# Side-chain swaps in a minibinder against an AsnC/Lrp protein

The target is a transcription regulator AsnC/Lrp ligand binding domain-containing protein from Alphaproteobacteria.

Target sequence: MSRTTVQARVESLERRGIIVGYTARLAEEISRRMVRAHVTIVAAPKASAAVVSALQRMPELRALYSVAGVFDLLAVVEAEDVPSLDAAIDKIGALEGVERTQSSIILSTKFER

Starting binder: SEREEDAHLALIIGVTVMEAYGPELSEEGFRREFKELAREQYGITDEERLDSMWEYFRENMLQ

Predicted structure:
């Protein structure tokens, strides 16, 4: 069962979208019922470094990506419940240098395993 | 706008696949998983829209 379970997860990821590597830690966090959001961020042209520094000090931050195009940053945030997650999203939007944000809260845990 | 929403979703979908698979996928495999996640989690089934979102992610995150 345990070897079959690992193979099933890998095959499912190739068909369904989760790889075991670093996602084993994320699967454990999902078992603790953490809630997640992705926040795309537009920052003022000269404020990017300050915004990045402020985001990195947030305990809710799990990952931060520099992107091109319409948005400048993508933040992945986690919290224990939706009110705490909403507060984190609001805090991001209130940071000096953040011009606008768009967020999506992840309600399904199947993909994140 | 619809373009801005698709840009937002393309980044989210792409990062989710990237974090799940890391560098283990070829670009073609990555594209396949990207489109499958878009279909399954977000209900996006229009192939032209899926292709556009993939190209946006590729150009703005992978380049």
């Amino acid at each position: 069962m345990s070897r079959t379970t690992v193979q099933a997860r890998v095959e499912s990821l190739e068909r369904r979208g989760i790889i075991v590597g670093y996602t084993a830690r994320l699967a454990e966090e999902i078992s603790r019922r953490m809630v997640r959001a992705h926040v795309t961020i537009v920052a003022a042209p000269k404020a990017s470094a300050a915004v990045v520094s402020a985001l990195q000090r947030m305990p809710e931050l799990r990952a931060l990506y520099s992107v091109a195009g319409v948005f400048d940053l993508l933040a992945v945030v986690e919290a224990e419940d939706v009110p705490s997650l909403d507060a984190a999203i609001d805090k991001i939007g209130a940071l000096e240098g953040v011009e606008r944000t768009q967020s999506s809260i992840i309600l399904s845990t199947k993909f994140e395993r | 706008s619809e373009r801005e929403e698709d840009a937002h979703l393309a980044l989210i979908i792409g990062v989710t696949v990237m974090e799940a698979y890391g560098p283990e996928l070829s670009e073609e495999g990555f594209r396949r998983e990207f489109k499958e996640l878009a279909r399954e989690q977000y209900g996006i089934t229009d192939e032209e829209r899926l292709d556009s979102m993939w190209e946006y992610f590729r150009e703005n995150m992978l380049q």

Every structure and outcome here is a computer prediction, and none has been measured in a laboratory.

## Glu5Arg, Ile12Thr, Glu48Ala

On binder helix 1, Glu5 grazes target Gln102 and Ile12 rests against target His38, while Glu48 on helix 3 has no lasting contact. How does a variant swapping all three compare with the starting design?

Result: It scores far above the start and becomes the reference, the design that further swaps build on and are compared with. The binder shifts, and Thr12 hydrogen-bonds to target His38. Binder Leu11 now reaches target Thr40, and Val15 reaches target His38. The smaller threonine may let the helix settle closer, though its effect is not isolated.

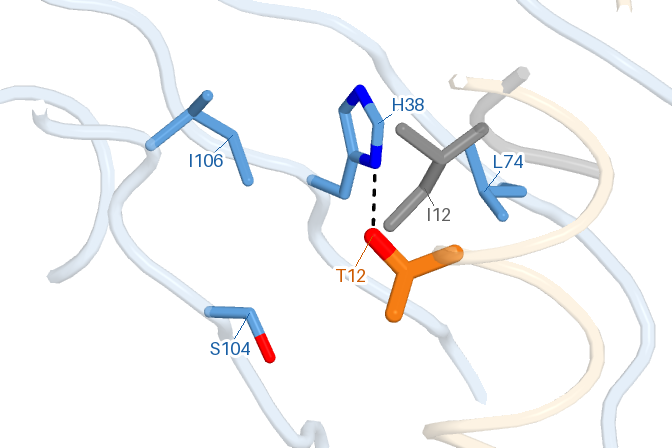
Ile12Thr beside target His38 and Ser104, with the old side chain gray, the new one orange and target residues blue. These views use one predicted model apiece and draw its polar contacts as dashes; the discussion ignores those that don't recur across predictions.

## Arg3Met, Glu4Val, Asn60Ile

Binder Arg3 brushes target Val70, and Glu4 touches it while forming a salt bridge with target Arg100. Asn60, on helix 3, hydrogen-bonds to the backbone of target Ala68 and Gly69. What if all three become hydrophobic?

Result: The swaps are predicted to destabilize the complex greatly, and the reference stays. No reliable binding pose emerges, so blaming the loss of polar contacts is only an inference.

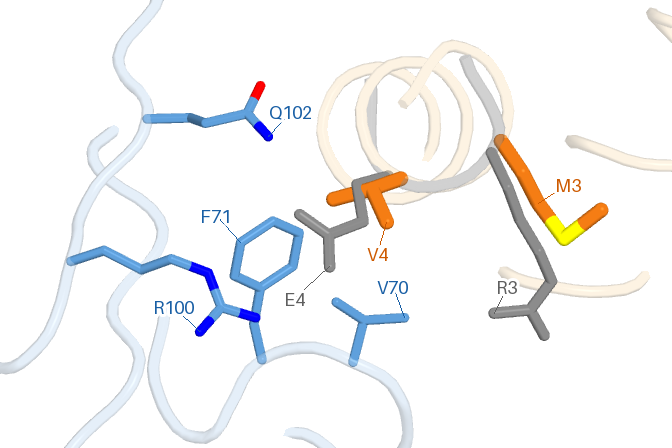
Glu4Val and Arg3Met, overlaid on the reference pose near target Val70 and Arg100.

## Glu2Asp, His8Ala, Asn60Arg

Binder His8 hydrogen-bonds to target Thr40 and Ser104 and nestles against Phe71, Gln102 and Ser103. In the binder, Asn60 holds the target's Ala68 loop and Glu2 has no regular partner. How do these swaps fare?

Result: The variant scores far below the reference and cannot be placed with confidence. Alanine cannot supply histidine's ring or hydrogen bonds, but arginine at binder position 60 could also be responsible.

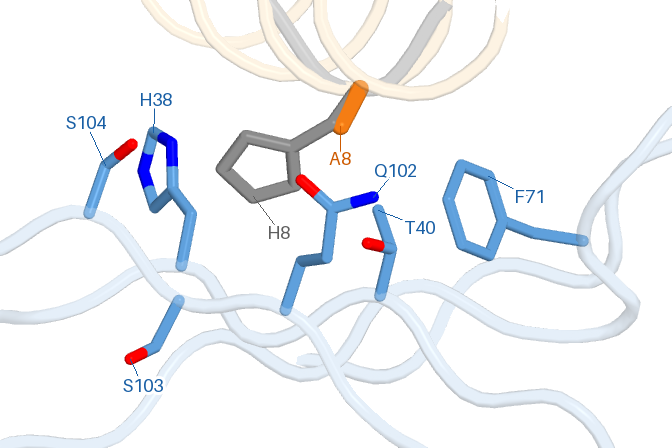
His8Ala, overlaid on the reference pose among target Thr40, Phe71 and Ser104.

## Arg5Glu, His8Phe, Glu59Arg

Binder Arg5 skims target Gln102, and Glu59 makes no stable contact. What happens when both reverse charge and His8, bonded to target Thr40 and Ser104, takes a nonpolar ring?

Result: This is predicted to weaken binding. Phe8 occupies the same site without either hydrogen bond, while binder Ala7 and Leu11 lose touch with target Val70 and Thr40, respectively. A ring alone seems insufficient beside two target hydroxyls.

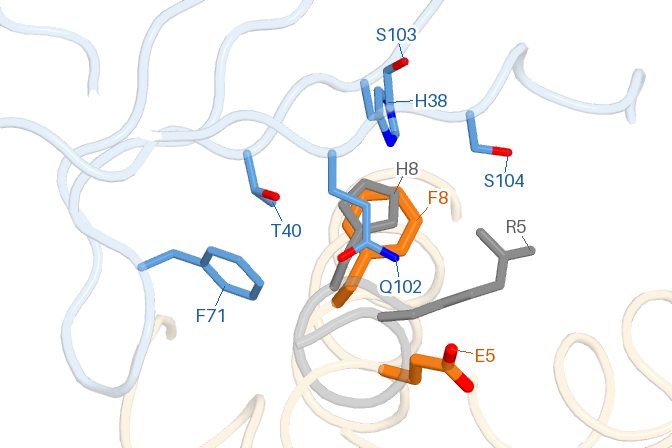
His8Phe and Arg5Glu with target Thr40, Phe71, Gln102 and Ser104.

## His8Phe, Thr12Val, Glu24Arg

Binder His8 bonds to target Thr40 and Ser104, and Thr12 to target His38. What if both turn nonpolar while Glu24, in a binder loop without steady contacts, becomes arginine?

Result: A large destabilization of the complex is predicted. Phe8 and Val12 both lie against the target, but their side chains form no hydrogen bonds, and binder Glu4 and Ala7 leave target Val70. Removing polar groups from neighboring helical turns may compound the cost.

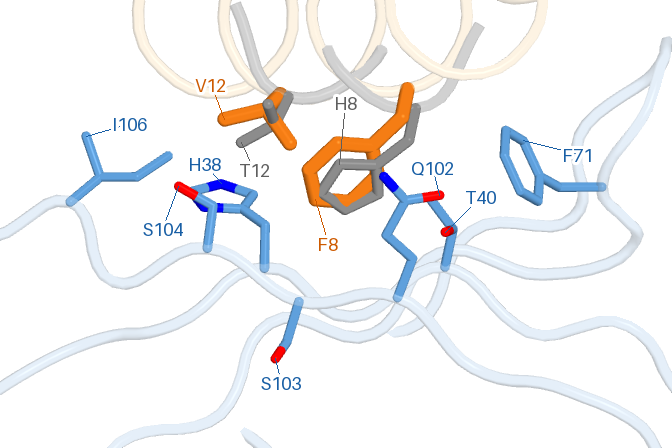
His8Phe and Thr12Val facing target His38, Thr40 and Ser104.

## Arg5Gln, Tyr42Trp, Asn60Trp

Binder Arg5 lightly touches target Gln102, Tyr42 on helix 2 grazes target Ile106, and Asn60 bonds to target Ala68 and Gly69. What do a glutamine and two tryptophans do here?

Result: The variant scores below the reference. In a shifted pose, Trp42 meets target Ser104, while Trp60 lies on target Tyr65 and Val67 and bonds to the Ser66 backbone. Binder Met61 loses its hold on that same tyrosine and valine, suggesting that the added bulk displaces existing contacts.

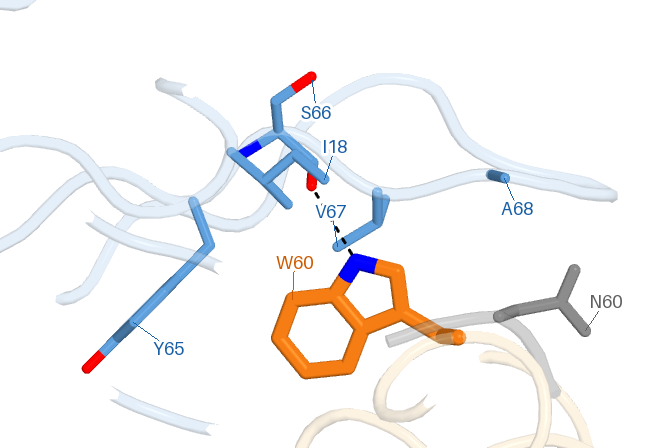
Asn60Trp near target Tyr65, Ser66 and Val67, with the old binder overlaid on the new pose.

## Glu4Ile, Ala20Ile, Met61Trp

Binder Glu4 contacts target Arg100 and Val70, Ala20 has no consistent partner, and Met61 leans on target Tyr65 and Val67. What follows from large hydrophobic side chains at all three?

Result: The variant scores about level with the reference, which is kept. Ile4 gives up the salt bridge, Ile20 gains target Phe111, and Trp61 retains methionine's partners. Gains may offset losses, or the salt bridge may matter little.

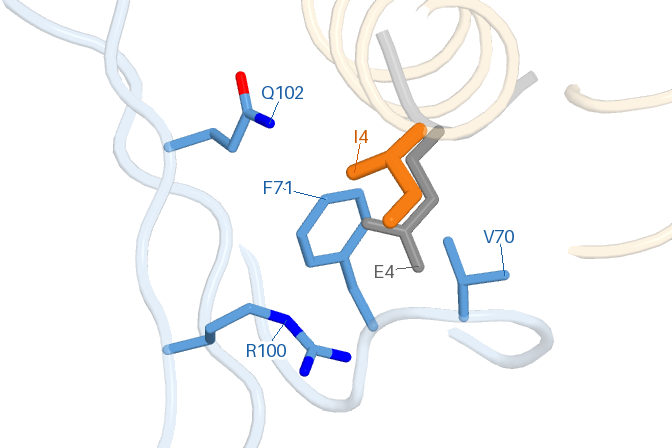
Glu4Ile beside target Val70, Phe71 and Arg100.

## His8Lys, Glu24Tyr, Asn60Val

Binder His8 bridges target Thr40 and Ser104, Asn60 holds the target's Ala68 loop, and Glu24 lacks a steady contact. How does the complex respond to these replacements?

Result: Binding is predicted to weaken sharply, with no dependable pose. Flexible, charged lysine probably cannot copy histidine's bonding geometry, and valine lacks asparagine's amide, but the effects cannot be separated.

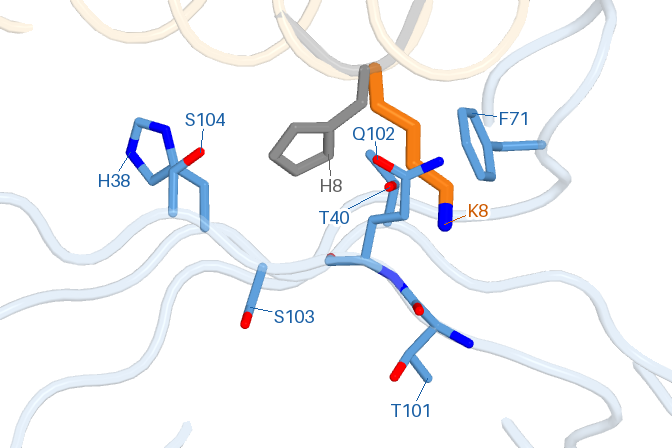
His8Lys, overlaid on the reference pose near target Thr40, Gln102 and Ser104.

## Arg5Tyr, His8Thr, Thr12Asp

Along binder helix 1, Arg5 brushes target Gln102, His8 bonds to target Thr40 and Ser104, and Thr12 bonds to target His38. What does a different set of polar groups do?

Result: It scores far below the reference, and the binder's placement is uncertain. Threonine may be too short to span histidine's site, and aspartate may be costly to bury.

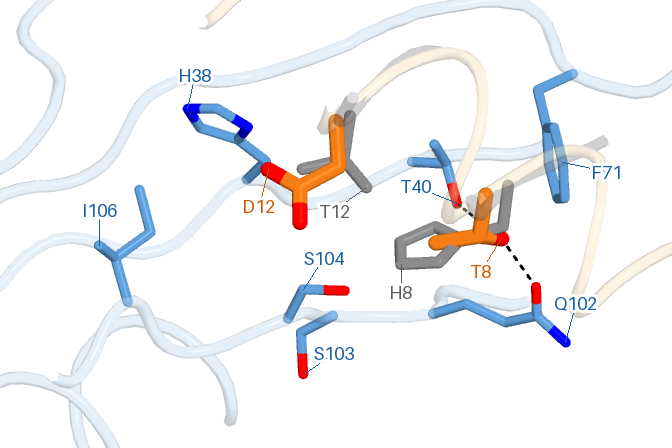
His8Thr and Thr12Asp with target His38, Thr40 and Ser104.

## Val15Ala, Glu24Leu, Tyr56Ile

Binder Val15 sits among target His38, Tyr65 and Leu74. Tyr56 on helix 3 bonds to the backbone of target Val70, and binder Glu24 has no regular partner. What is the effect of swapping them together?

Result: The swaps are predicted to destabilize the complex severely. Ala15 hardly reaches the target, Ile56 makes no lasting contact, and binder Asn60 loses its bond to target Gly69. An underfilled hydrophobic patch and a looser hold on the loop could both contribute.

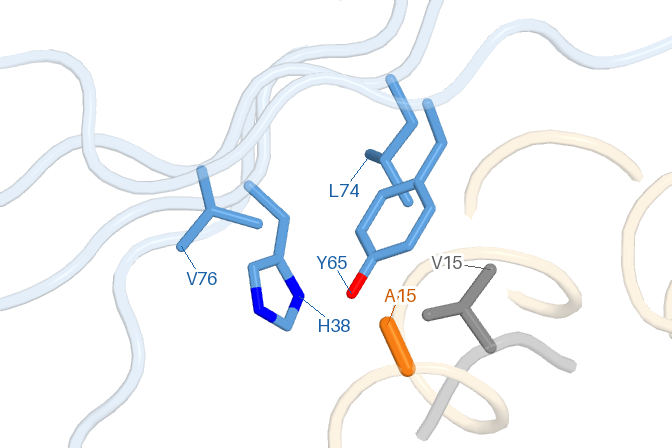
Val15Ala among target His38, Tyr65, Leu74 and Val76.

## Ala7Val, Ala20Pro, Asn60Val

Binder Ala7 touches target Val70, Ala20 lies late in helix 1 without a steady contact, and Asn60 bonds to target Ala68 and Gly69. Where do two valines and a proline leave the design?

Result: It scores far below the reference. The pose moves, with Val7 adding target Phe71 and Val60 trading the loop bonds for contact with target Val67. Binder Val15 separates from target Tyr65 and Leu74. The missing loop bonds are a plausible cause, as is proline's tendency to disrupt helices.

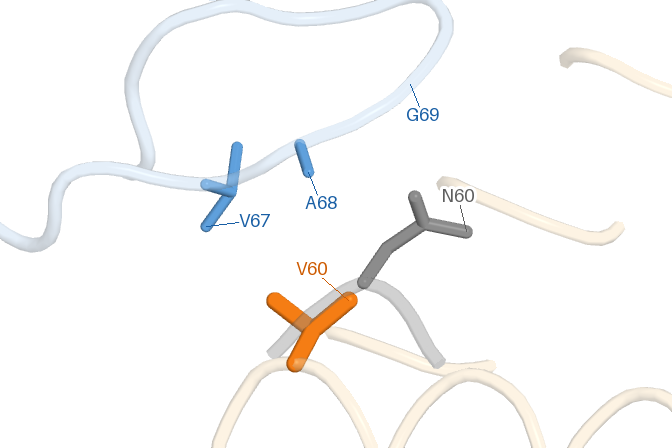
Asn60Val beside target Val67, Ala68 and Gly69.

## Glu24Leu, Tyr42Phe, Met61Val

Binder Met61 covers target Tyr65 and Val67, Tyr42 skims target Ile106, and Glu24 has no stable contact. How does this trio of hydrophobic replacements perform?

Result: Weaker binding is predicted. Val61 only grazes target Val67, and binder Thr12 loses its bond to target His38. New packing against target Ile106 and Phe111 does not make up the difference. Since tryptophan preserves the contacts at binder position 61, valine may simply be too short.

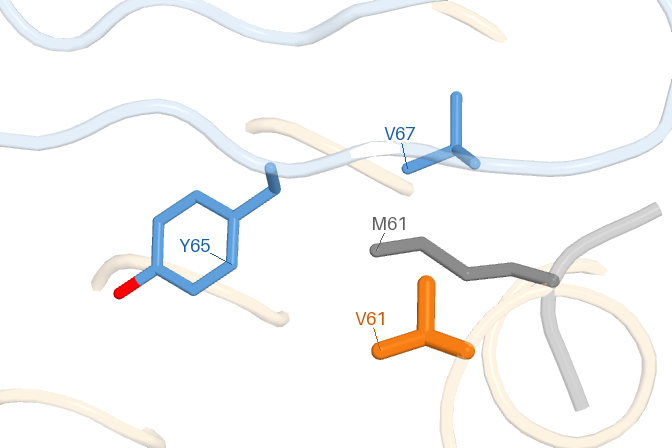
Met61Val next to target Tyr65 and Val67.

## Arg5Asn, Thr12Val, Thr16Ser

Binder Thr12 bonds to target His38, Thr16 brushes that same residue, and Arg5 grazes target Gln102. What happens when all three change?

Result: Predicted binding is essentially unchanged, and the reference stays. Val12 rests on target His38 and Ser104, Asn5 bonds to target Gln102, and Ser16 remains marginal. The Thr12 hydroxyl therefore looks dispensable here, although the new Asn5 bond may be compensating.

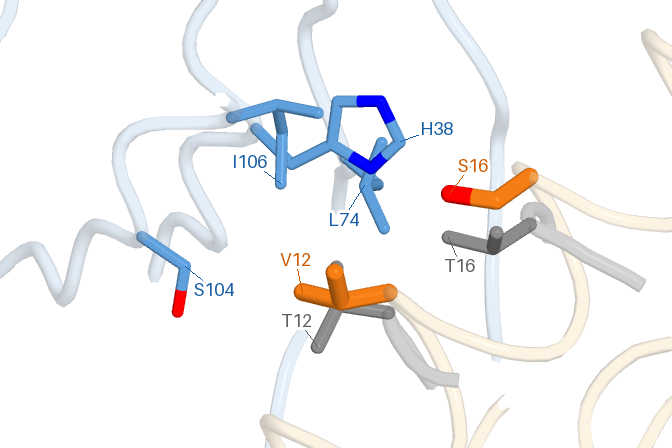
Thr12Val and Thr16Ser near target His38, Ser104 and Ile106.

## Thr16Ser, Pro23Asp, Phe30Met

Binder Thr16 just reaches target His38, while Pro23 in the loop and Phe30 on helix 2 have no lasting target contact. What do swaps at these positions bring?

Result: They are predicted to strengthen binding, and this variant becomes the reference. Ser16 only brushes target His38 and Ile106, and the other two still lack partners. Binder Glu19 moves its hydrogen bond from target Tyr65 to His38 and packs against target Arg36. A subtle helix adjustment is possible, but the swapped residues' own contacts do not explain the gain.

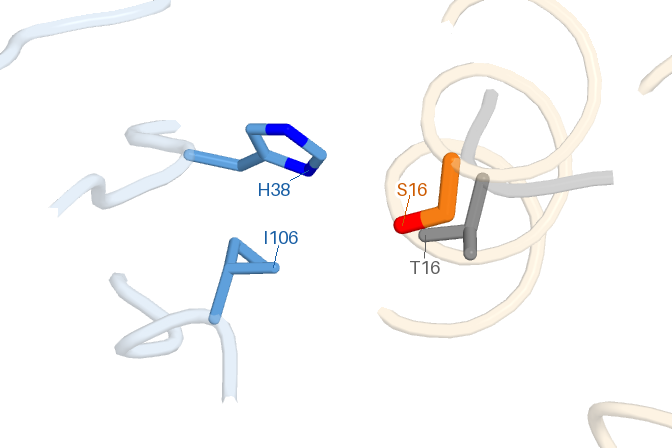
Thr16Ser beside target His38 and Ile106.

## Asp6Asn, Ala20Glu, Glu27Arg

Binder Asp6 and Ala20 on helix 1 and Glu27 on helix 2 make no consistent target contact. Does altering their charges matter?

Result: The variant scores on a par with the reference and is not carried forward. Glu20 touches target Lys110, while binder Leu11 loses target Val67. These peripheral positions appear to tolerate this combination.

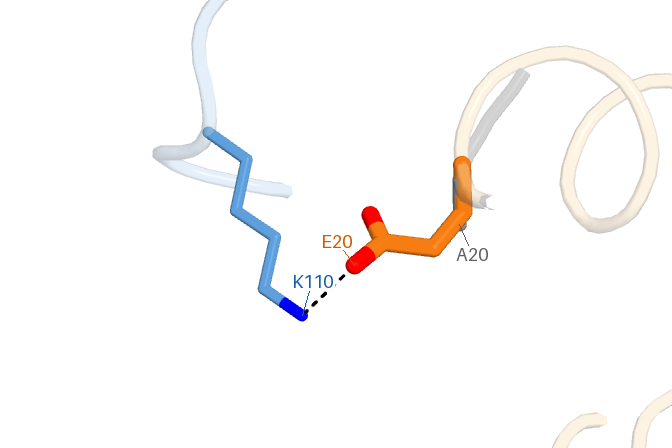
Ala20Glu next to target Lys110.

## Arg5Glu, His8Gln, Thr12Ile

Binder Arg5 skims the target strand from Gln102 to Ser104, His8 bonds to target Thr40 and Ser104, and Thr12 bonds to target His38. What if positions 5 and 12 revert to their starting residues while position 8 takes an amide?

Result: The complex is predicted to be much less stable. Gln8 bonds to target Thr40 and Gln102 but misses Ser104, and Ile12 loses the bonds to target His38. Binder Glu4, Ala7 and Leu11 also shed contacts. The reversions undo part of an earlier favorable combination, so glutamine may bear only some of the blame.

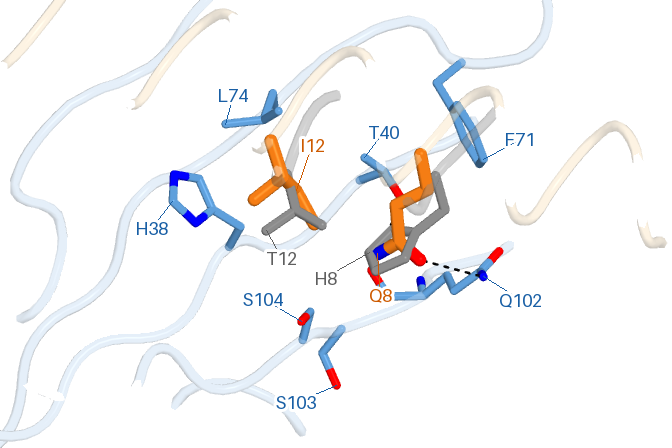
His8Gln and Thr12Ile with target His38, Thr40, Gln102 and Ser104.

## The final design and what the predictions favor

The best design carries Glu5Arg, Ile12Thr and Glu48Ala together with Thr16Ser, Pro23Asp and Phe30Met. It scores far above the start, and its interface is predicted with confidence.

Final binder: SERERDAHLALTIGVSVMEAYGDELSEEGMRREFKELAREQYGITDEARLDSMWEYFRENMLQ

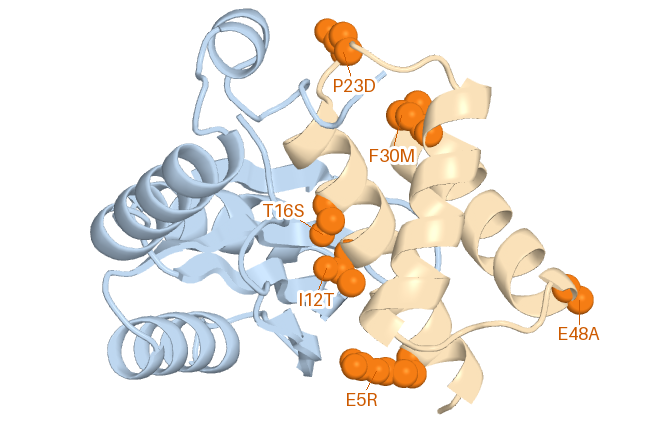
The final complex, with the target pale blue, the binder pale orange and side chains that differ from the start as orange spheres.

Because the swaps come in groups, preferences at single positions are inferences. On binder helix 1, the predictions favor histidine at position 8, bridging target Thr40 and Ser104; every variant replacing it scores lower. Position 12 suits a compact side chain against target His38, with threonine retained and valine tolerated in one setting. Hydrophobic Ala7, Leu11, Val15 and Met18 cover the target surface around Phe71, Val67, Leu74 and Tyr65. Binder Glu4 and Glu19 flank them, pairing with target Arg100 and Arg36, though the Glu4 bridge appears replaceable.

On binder helix 3, the predictions favor Tyr56 and Asn60 for hydrogen bonds to the target loop's backbone, and a long hydrophobic side chain at position 61. They argue against shortening Val15 or Met61, replacing His8, or trading the loop's hydrogen bonds for hydrophobic bulk.